# A minibinder against a bacterial 4-epimerase

The target was bacterial N-acetyl-alpha-D-glucosaminyl-diphospho-ditrans, octacis-undecaprenol 4-epimerase, or possibly one domain of it.

Target sequence: MLTILGGSGFIGTRLANQLASQHIDFKIIDIKKSQLHPDKWLFGDVTKAETLLEPLKDASIIINLAAQHQDNVHPTSLYYDVNVDGAKNVCQVAEQLNIKQIIFTSSVAVYGFVAQETGEDGKFQPFNDYGKSKLAAEQVYDGWQAKDSQRTLVTIRPTVVFGEGNRGNVYNLFRQIAAGRFLMIGSGNNQKSMAYVENVAAFLYFVTQLKAGRHIFNYVDKPDFTMNQLTEIICLALQKQKSDLRIPYSLGLLAGYGFDLLAKIMGKNFPVSSIRVKKFCARTQFKSNTIAETGFEAPVTLAKGIENTVQFEFKHH

Starting binder sequence: MALVTAYIHAFGLILYRYLRRKAAEAGEPDTEESRRRDMRHALRVVDHLQHWVRHGDSPDNYA

Computed backbone of the complex, before any changes:
Amino acid sequence: MLTILGGSGFIGTRLANQLASQHIDFKIIDIKKSQLHPDKWLFGDVTKAETLLEPLKDASIIINLAAQHQDNVHPTSLYYDVNVDGAKNVCQVAEQLNIKQIIFTSSVAVYGFVAQETGEDGKFQPFNDYGKSKLAAEQVYDGWQAKDSQRTLVTIRPTVVFGEGNRGNVYNLFRQIAAGRFLMIGSGNNQKSMAYVENVAAFLYFVTQLKAGRHIFNYVDKPDFTMNQLTEIICLALQKQKSDLRIPYSLGLLAGYGFDLLAKIMGKNFPVSSIRVKKFCARTQFKSNTIAETGFEAPVTLAKGIENTVQFEFKHH
Amino acid sequence: MALVTAYIHAFGLILYRYLRRKAAEAGEPDTEESRRRDMRHALRVVDHLQHWVRHGDSPDNYA
Repeated sequence: MLTILGGSGFIGTRLANQLASQHIDFKIIDIKKSQLHPDKWLFGDVTKAETLLEPLKDASIIINLAAQHQDNVHPTSLYYDVNVDGAKNVCQVAEQLNIKQIIFTSSVAVYGFVAQETGEDGKFQPFNDYGKSKLAAEQVYDGWQAKDSQRTLVTIRPTVVFGEGNRGNVYNLFRQIAAGRFLMIGSGNNQKSMAYVENVAAFLYFVTQLKAGRHIFNYVDKPDFTMNQLTEIICLALQKQKSDLRIPYSLGLLAGYGFDLLAKIMGKNFPVSSIRVKKFCARTQFKSNTIAETGFEAPVTLAKGIENTVQFEFKHH
Repeated sequence: MALVTAYIHAFGLILYRYLRRKAAEAGEPDTEESRRRDMRHALRVVDHLQHWVRHGDSPDNYA
């Protein structure tokens, strides 16, 4: 039995949709009931190992999507409670129930800020609690696999995942472009890796076939579009004319630093800042050195995934 | 909020002067039409910044 921890969330729901369409048996274990698959849902809390024993008793494969990943979460111990202590509890229960196969979603956040296109051999420099807790969780699962050569561990480090119903940073970009409130800062030639949720879900199922051992994958959908290419794809999908409104990077920074100063003077936060400008203009690229060896082929091109998402979210009904 | 509005308009003037300098460096004639084009561009940026401040929208970065 395939069992999805955190299966009521964004990625878990898309994975469950794909499994259901292929008539594959699965269960969802989550603190929240699955909206689309309530008949497959069982309650379980990764921070409380005792809640996992009954729902996992018939599991042969654990796909762990449970994570704390929102920015500015307080207390910050929640990142470690869910991601690290959750990993320890999952490994403990897997050992008790003799479950030999774990698929864990990590993140490219374990690499931190990357100056160049980064593969699975990339240096670990996490700068926030999310990235640090994901890396620590990887180490917990690594220890579990190392105890028994018959155990299969797959660690997947996706880049930013987008798609229908998600409300993260990619959605915010899409919304700004769709609303005609998009201003390009800088050349727009910076490239950013991303992953479409249907492809991430397809890969999660695909890796259930891998043999005993330790497997590590970055997940990214290629090509890495520039910001200029991304805006063009979105505008074409929505039948909208691409805006040519832009400012150079140096003036974007001037605007951001001015708002930083005003924030200090007035004791309030502004939605524009120097750090937001720097992040917008940064190049952030990942690759996988290992996926090609598996024979995996993503079912949806990145461009088509963007088109599907923006038409779902912003097509007038 | 007078300070925020004053800063945004000062930034718009800085942007306009930058666009005029860049046009001159490119050899464009200094015509009323080219000045209106660049002023319109700067005013559109001012409008976007005011909207972002007023409504909490901003340029976002994705990982």

Every structure and binding verdict here came from prediction, not measurement.

1. The first mutant put glutamate in place of Val4, in the binder's first helix, and lysine in place of Asn61, in its C-terminal loop. The modelled interface was about as stable as before, so the parent sequence stayed. Glu4 traded packing against target Met266 for a salt bridge to Lys268, while position 61 moved from target Lys279 to Asn169. Gains and losses may have cancelled.

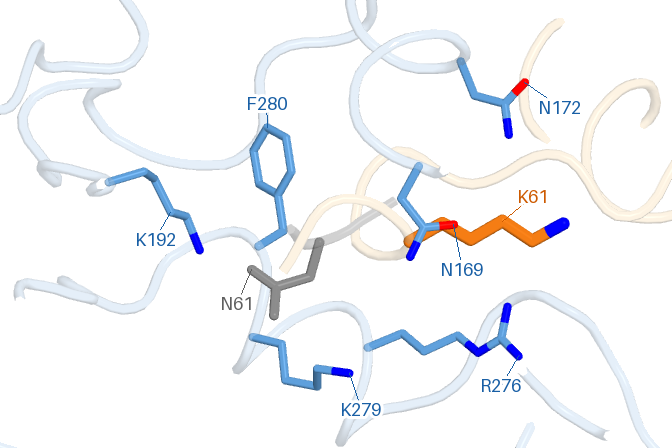
Lysine in place of Asn61 near target Asn169 and Lys279, with the old side chain gray, the new one orange and target residues blue. These views use one predicted model apiece and draw its polar contacts as dashes; some don't hold up in repeat predictions, and the text doesn't count them.

2. Isoleucine in place of Val4, methionine in place of loop residue Asp57 and serine in place of Asn61 brought no real departure in predicted affinity and were not kept. Ile4 lay against target Met266 and Phe270, as valine had. Met57 gave up a salt bridge to target Arg175 but rested against Gln176 and Arg181, perhaps compensating. Ser61 retained target Lys279 and hydrogen-bonded to Asn169 through its own backbone.

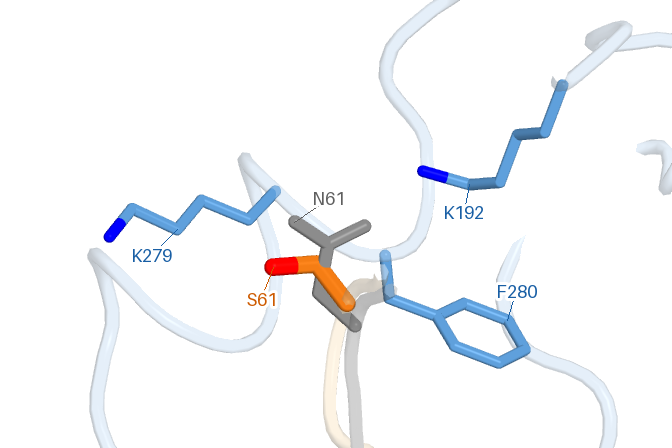
Serine in place of Asn61, with target Lys192, Lys279 and Phe280.

3. Phenylalanine in place of Ile8 and glutamate in place of Tyr18, both in the first helix, were expected to weaken binding and were dropped. Phe8 still met target Phe259. Tyr18 had covered target Pro248 and Leu251, whereas Glu18 reached only the leucine. A carboxylate probably suited that nonpolar patch poorly, though neither substitution was tested alone.

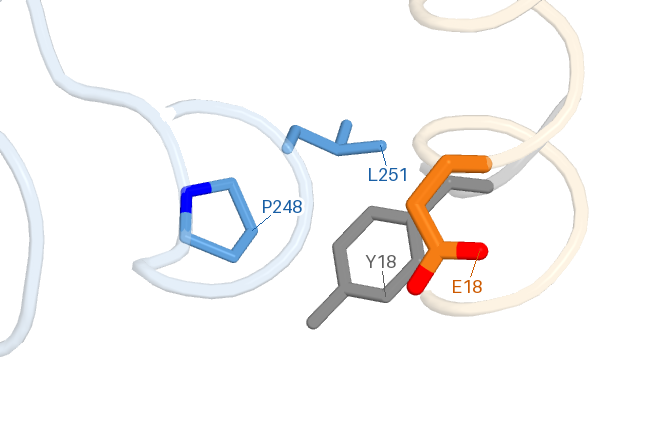
Glutamate in place of Tyr18, with target Pro248 and Leu251.

4. With tryptophan in place of Leu15 and valine in place of Tyr18, a helical turn apart, predicted recognition was poorer than for the parent sequence, which stayed. Trp15 kept target Ile247 and Leu251 and picked up Pro248, which Val18 no longer reached. Covering the proline from there was apparently not enough, and binder His41 also lost its hydrogen bond to the backbone of target Arg246.

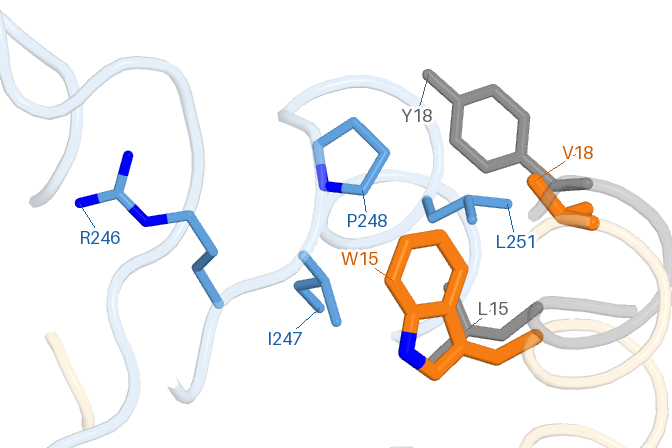
Tryptophan in place of Leu15 and valine in place of Tyr18, with target Ile247, Pro248 and Leu251.

5. Glutamine in place of His41, in the second helix, and valine in place of Pro59, in the loop, gave roughly equal predicted affinity and were not adopted. Gln41 exchanged contacts with target Leu245 and the Arg246 backbone for a hydrogen bond to Asp244. Val59 held on to target Phe280 and swapped Ile185 for Arg276, suggesting that another small nonpolar residue could serve there.

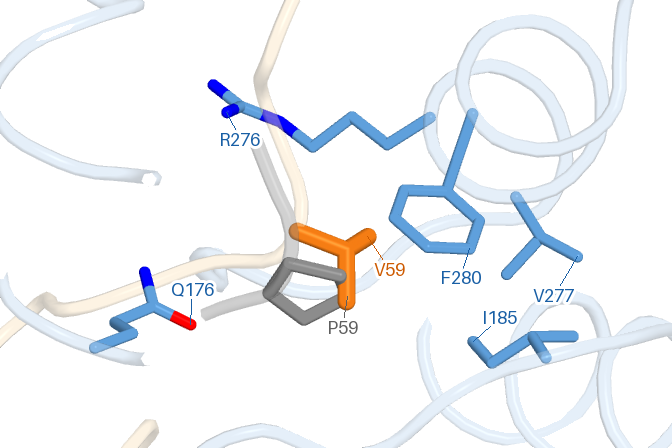
Valine in place of Pro59, with target Ile185, Arg276 and Phe280.

6. With isoleucine in place of Tyr18 and alanine in place of Asn61, the modelled interface was less stable, and the mutant was set aside. Ile18 met target Leu251 but missed Pro248, while Ala61 left target Lys279 and only grazed Asn169. Glutamate, valine and isoleucine at position 18 had now all lost the proline in poorer mutants, suggesting that the ring's reach mattered beyond hydrophobicity alone.

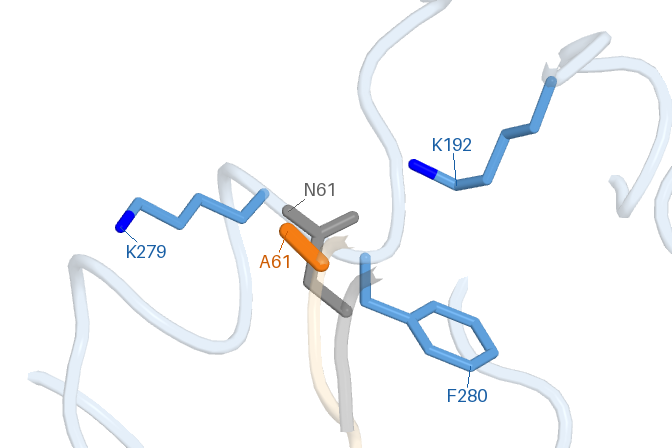
Alanine in place of Asn61, with target Lys192, Lys279 and Phe280.

7. Predicted affinity with tyrosine in place of Val4 and glutamate in place of Asp57 was close to that of the parent sequence, which was retained. Tyr4 touched target Phe270 but no longer Met266, so the larger side chain offered no evident advantage. Glu57 preserved both the negative charge and the salt bridge to target Arg175.

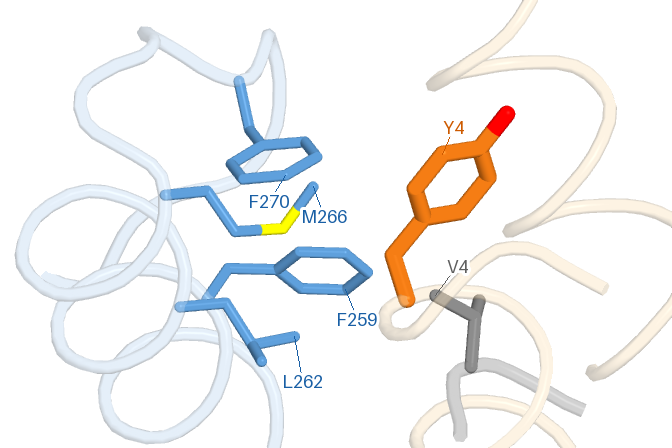
Tyrosine in place of Val4, with target Met266 and Phe270.

8. Phenylalanine in place of Arg44, in the second helix, and serine in place of Tyr62, in the loop, were expected to weaken binding and were discarded. Phe44 leaned on target Leu245 as arginine had. Tyr62 had nestled among target Val160, Asn169, Val170, Leu173, Lys192 and Met227, but serine merely brushed Asn169 and Lys279. Emptying that largely hydrophobic pocket was the likelier cause.

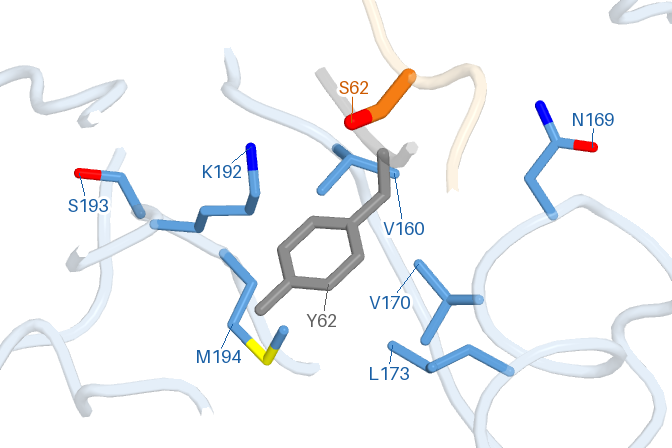
Serine in place of Tyr62, with target Val160, Val170, Leu173 and Lys192.

9. With arginine in place of Tyr7 in the first helix, serine in place of Asp57 and glycine in place of the terminal Ala63, predicted recognition was far poorer, and the parent sequence stayed. Tyr7 had lain across target Gly258, Phe259 and Leu262 and hydrogen-bonded to the backbone of Leu254 and Ala255. Arginine kept only Leu262, probably a poor match for this nonpolar helical face. Ser57 also lost the bridge to target Arg175, while position 63 made little contact either way.

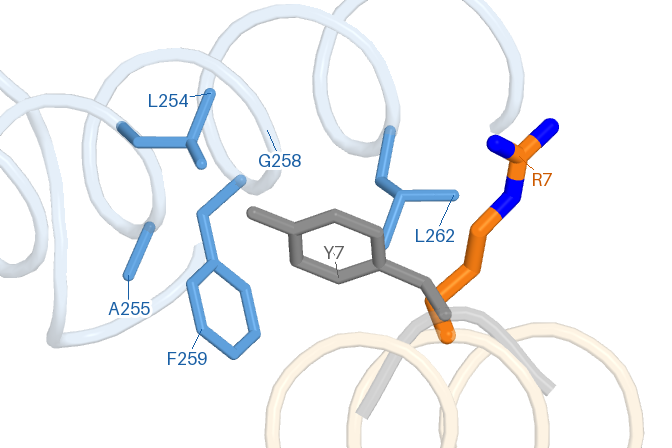
Arginine in place of Tyr7, with target Gly258, Phe259 and Leu262.

10. Leucine in place of Arg44 and glutamate in place of Pro59 produced a loss of predicted affinity and were not kept. Leu44 maintained the contact with target Leu245. Pro59 had sat against target Ile185 and Phe280, but Glu59 found no lasting partner. Since valine had been tolerated, the trouble was more plausibly a charge beside nonpolar residues than the loss of proline's rigidity.

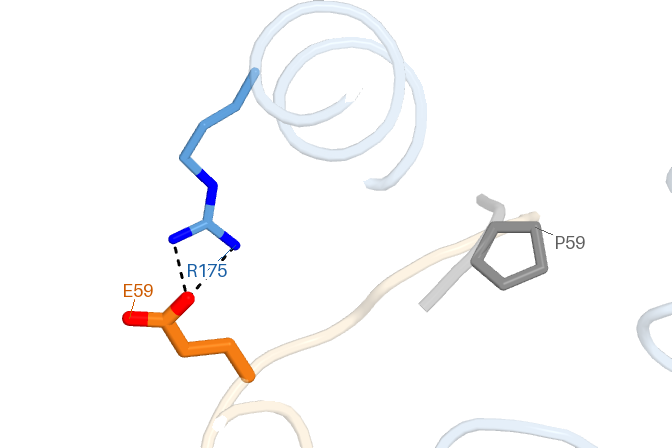
Glutamate in place of Pro59, with target Arg175 and the old binder superimposed on the new pose.

11. With tyrosine in place of Trp52, in the second helix, and tryptophan in place of Tyr62, the modelled interface was more stable, and this mutant became the parent sequence. Tyr52 kept the packing against target Leu183 and Val272 and added hydrogen bonds to the backbone of Arg181 and Leu183. Trp62 stayed in the pocket, reaching target Leu230 while losing Asn169 and Met227. Either the new hydrogen bonds or the altered pocket fit could have helped.

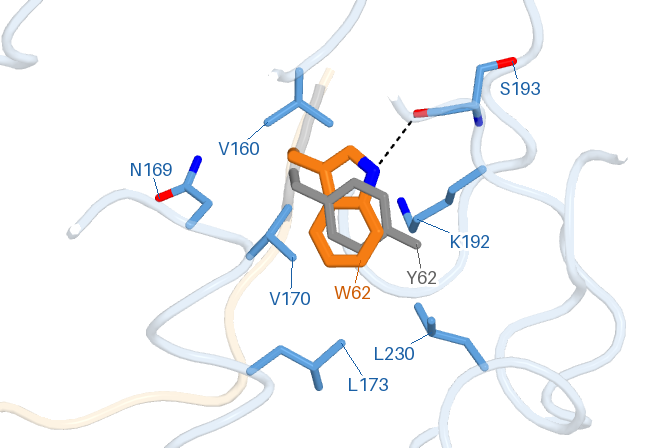
Tryptophan in place of Tyr62, with target Val170, Leu173, Lys192 and Leu230.

12. Arginine in place of Tyr7, leucine in place of Ile14 in the same helix and serine in place of Asp57 brought a steep decline in predicted affinity and were rejected. Arg7 again retained only target Leu262, Leu14 scarcely reached target Leu254, and Ser57 lost polar bonds to target Arg175 and Gln176. The repeat implicated the Arg7 and Ser57 pair. Because the salt bridge had been dispensable in the Met57 mutant, arginine was the stronger suspect.

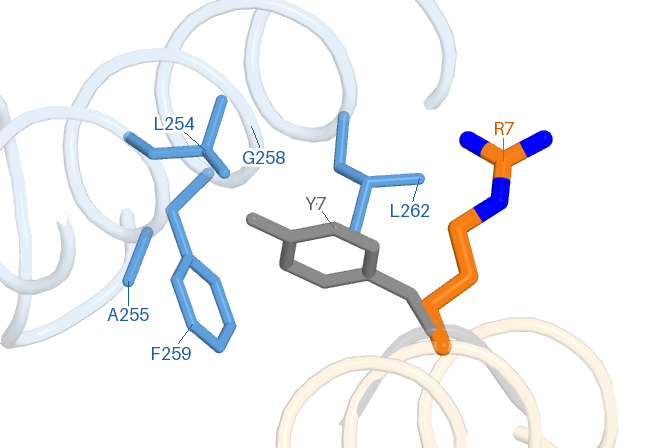
Arginine in place of Tyr7, with target Leu254, Ala255, Phe259 and Leu262.

13. Phenylalanine in place of Tyr7 and proline in place of loop residue Asp60 were expected to improve binding, and both entered the parent sequence. Phe7 lost tyrosine's hydrogen bonds but still covered target Ala255, Gly258, Phe259 and Leu262, suggesting that the ring mattered more than the hydroxyl. Asp60 had touched only target Asn169 in the outgoing parent, whereas Pro60 met Asn172, Leu173, Gln176, Phe182 and Phe280. That broader packing may have contributed, though the substitutions were not separated.

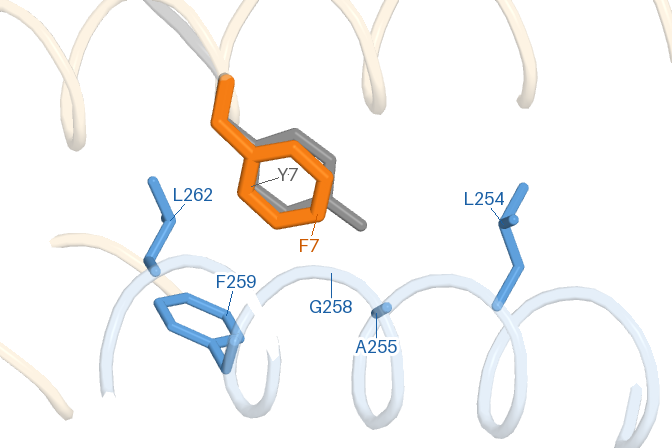
Phenylalanine in place of Tyr7, with target Ala255, Gly258, Phe259 and Leu262.

14. With leucine in place of Pro60, lysine in place of Asn61 and phenylalanine in place of Trp62, predicted recognition improved, and all three were carried forward. Leu60 shifted to a wholly nonpolar group, target Ile185, Val272 and Phe280. Phe62 kept target Val170, Leu173, Lys192 and Leu230 and gained Met227, giving up Val160, Asn169 and a hydrogen bond to the Ser193 backbone. Lys61 preserved its backbone bond to target Asn169 but moved from Lys279 to the like-charged Arg276. A better hydrophobic fit may have outweighed that repulsion.

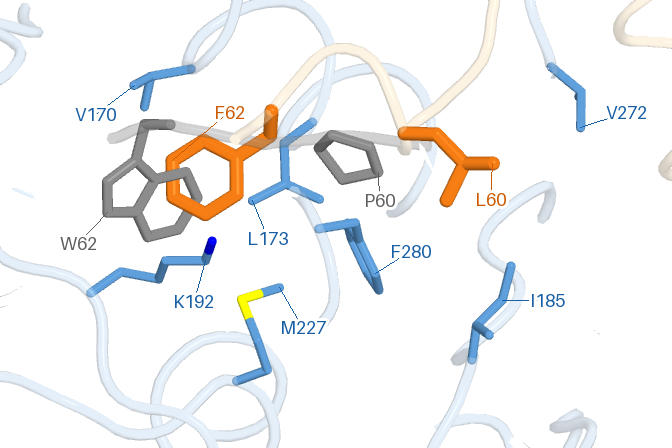
Phenylalanine in place of Trp62 and leucine in place of Pro60, with target Leu173, Ile185, Met227 and Phe280 and the old binder superimposed on the new pose.

15. Isoleucine in place of Val4, phenylalanine in place of Pro59 and threonine in place of Ala63 left predicted affinity about level, so the parent sequence stood. Ile4 and Thr63 reproduced their predecessors' contacts. Pro59 by now lay against target Gln176 and Phe182, and phenylalanine added Leu183, Ile185 and Phe280. The contacts did not clearly explain the lack of gain, although binder Tyr52 lost its hydrogen bond to target Leu183.

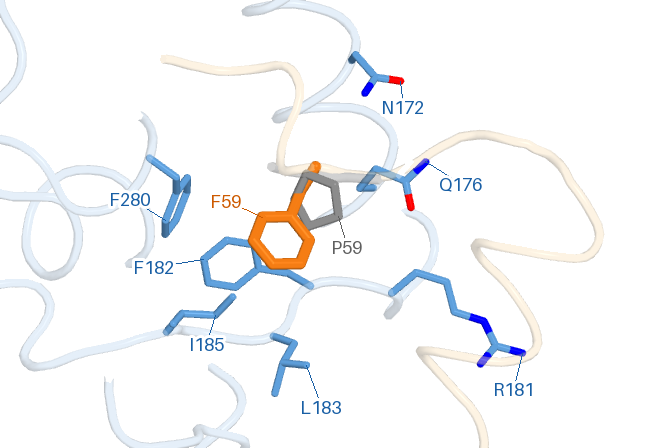
Phenylalanine in place of Pro59, with target Gln176, Phe182, Leu183, Ile185 and Phe280.

16. With lysine in place of Leu15, phenylalanine in place of Tyr18 and leucine in place of Phe62, the modelled interface was far less stable, and none was kept. Lys15 exchanged packing against target Ile247 for a hydrogen bond to the Arg246 backbone, a bond binder His41 lost. Phe18 preserved tyrosine's contacts, but Leu62 fell short of target Met227 and Leu230. Charge on a nonpolar patch and an underfilled pocket were both plausible causes.

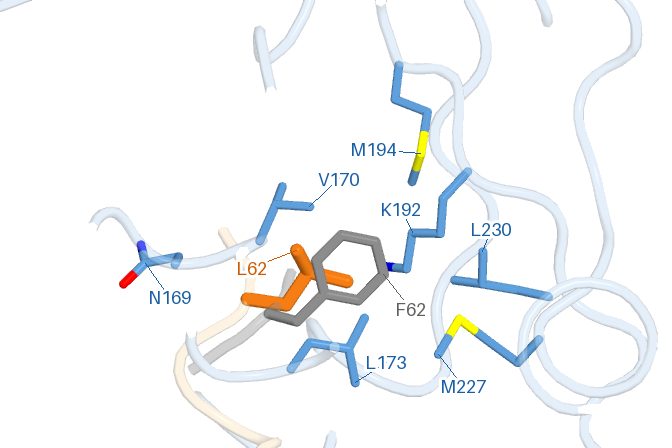
Leucine in place of Phe62, with target Val170, Leu173, Met227 and Leu230.

The best design was mutant 14, predicted to bind far better than the start. It carried phenylalanine in place of Tyr7, tyrosine in place of Trp52, leucine in place of Asp60, lysine in place of Asn61 and phenylalanine in place of Tyr62.

Final binder sequence: MALVTAFIHAFGLILYRYLRRKAAEAGEPDTEESRRRDMRHALRVVDHLQHYVRHGDSPLKFA

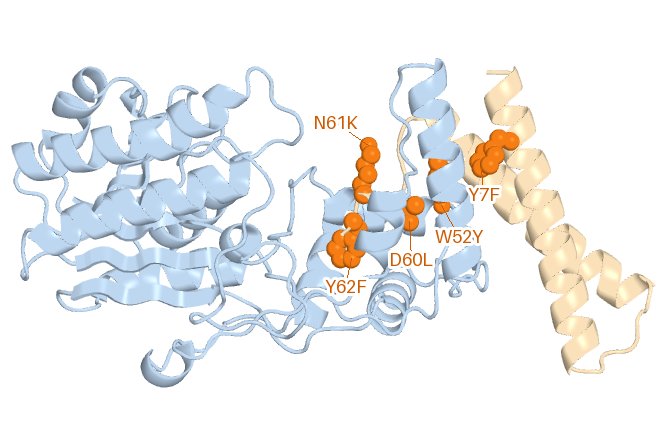
The final complex, with the target pale blue, the binder pale orange and side chains that differ from the start as orange spheres.

Although substitutions always came in groups, the predictions broadly favored rings and nonpolar side chains on this target's hydrophobic patches. In the binder's first helix, that meant an aromatic residue at 7 over target Gly258 and Phe259, leucine at 15 against target Ile247, and tyrosine at 18 spanning target Pro248 and Leu251. In the second helix, they favored tyrosine at 52, which combined packing with hydrogen bonds to the target backbone. In the loop, they favored nonpolar residues at 59 and 60 and an aromatic ring at 62, filling the pocket around target Val170 and Leu173.

Binder positions 4 and 61 tolerated varied side chains, and 57 accepted glutamate or methionine. The predictions argued against charge at 7, 15, 18 or 59, and against smaller, nonaromatic residues at 18 or 62.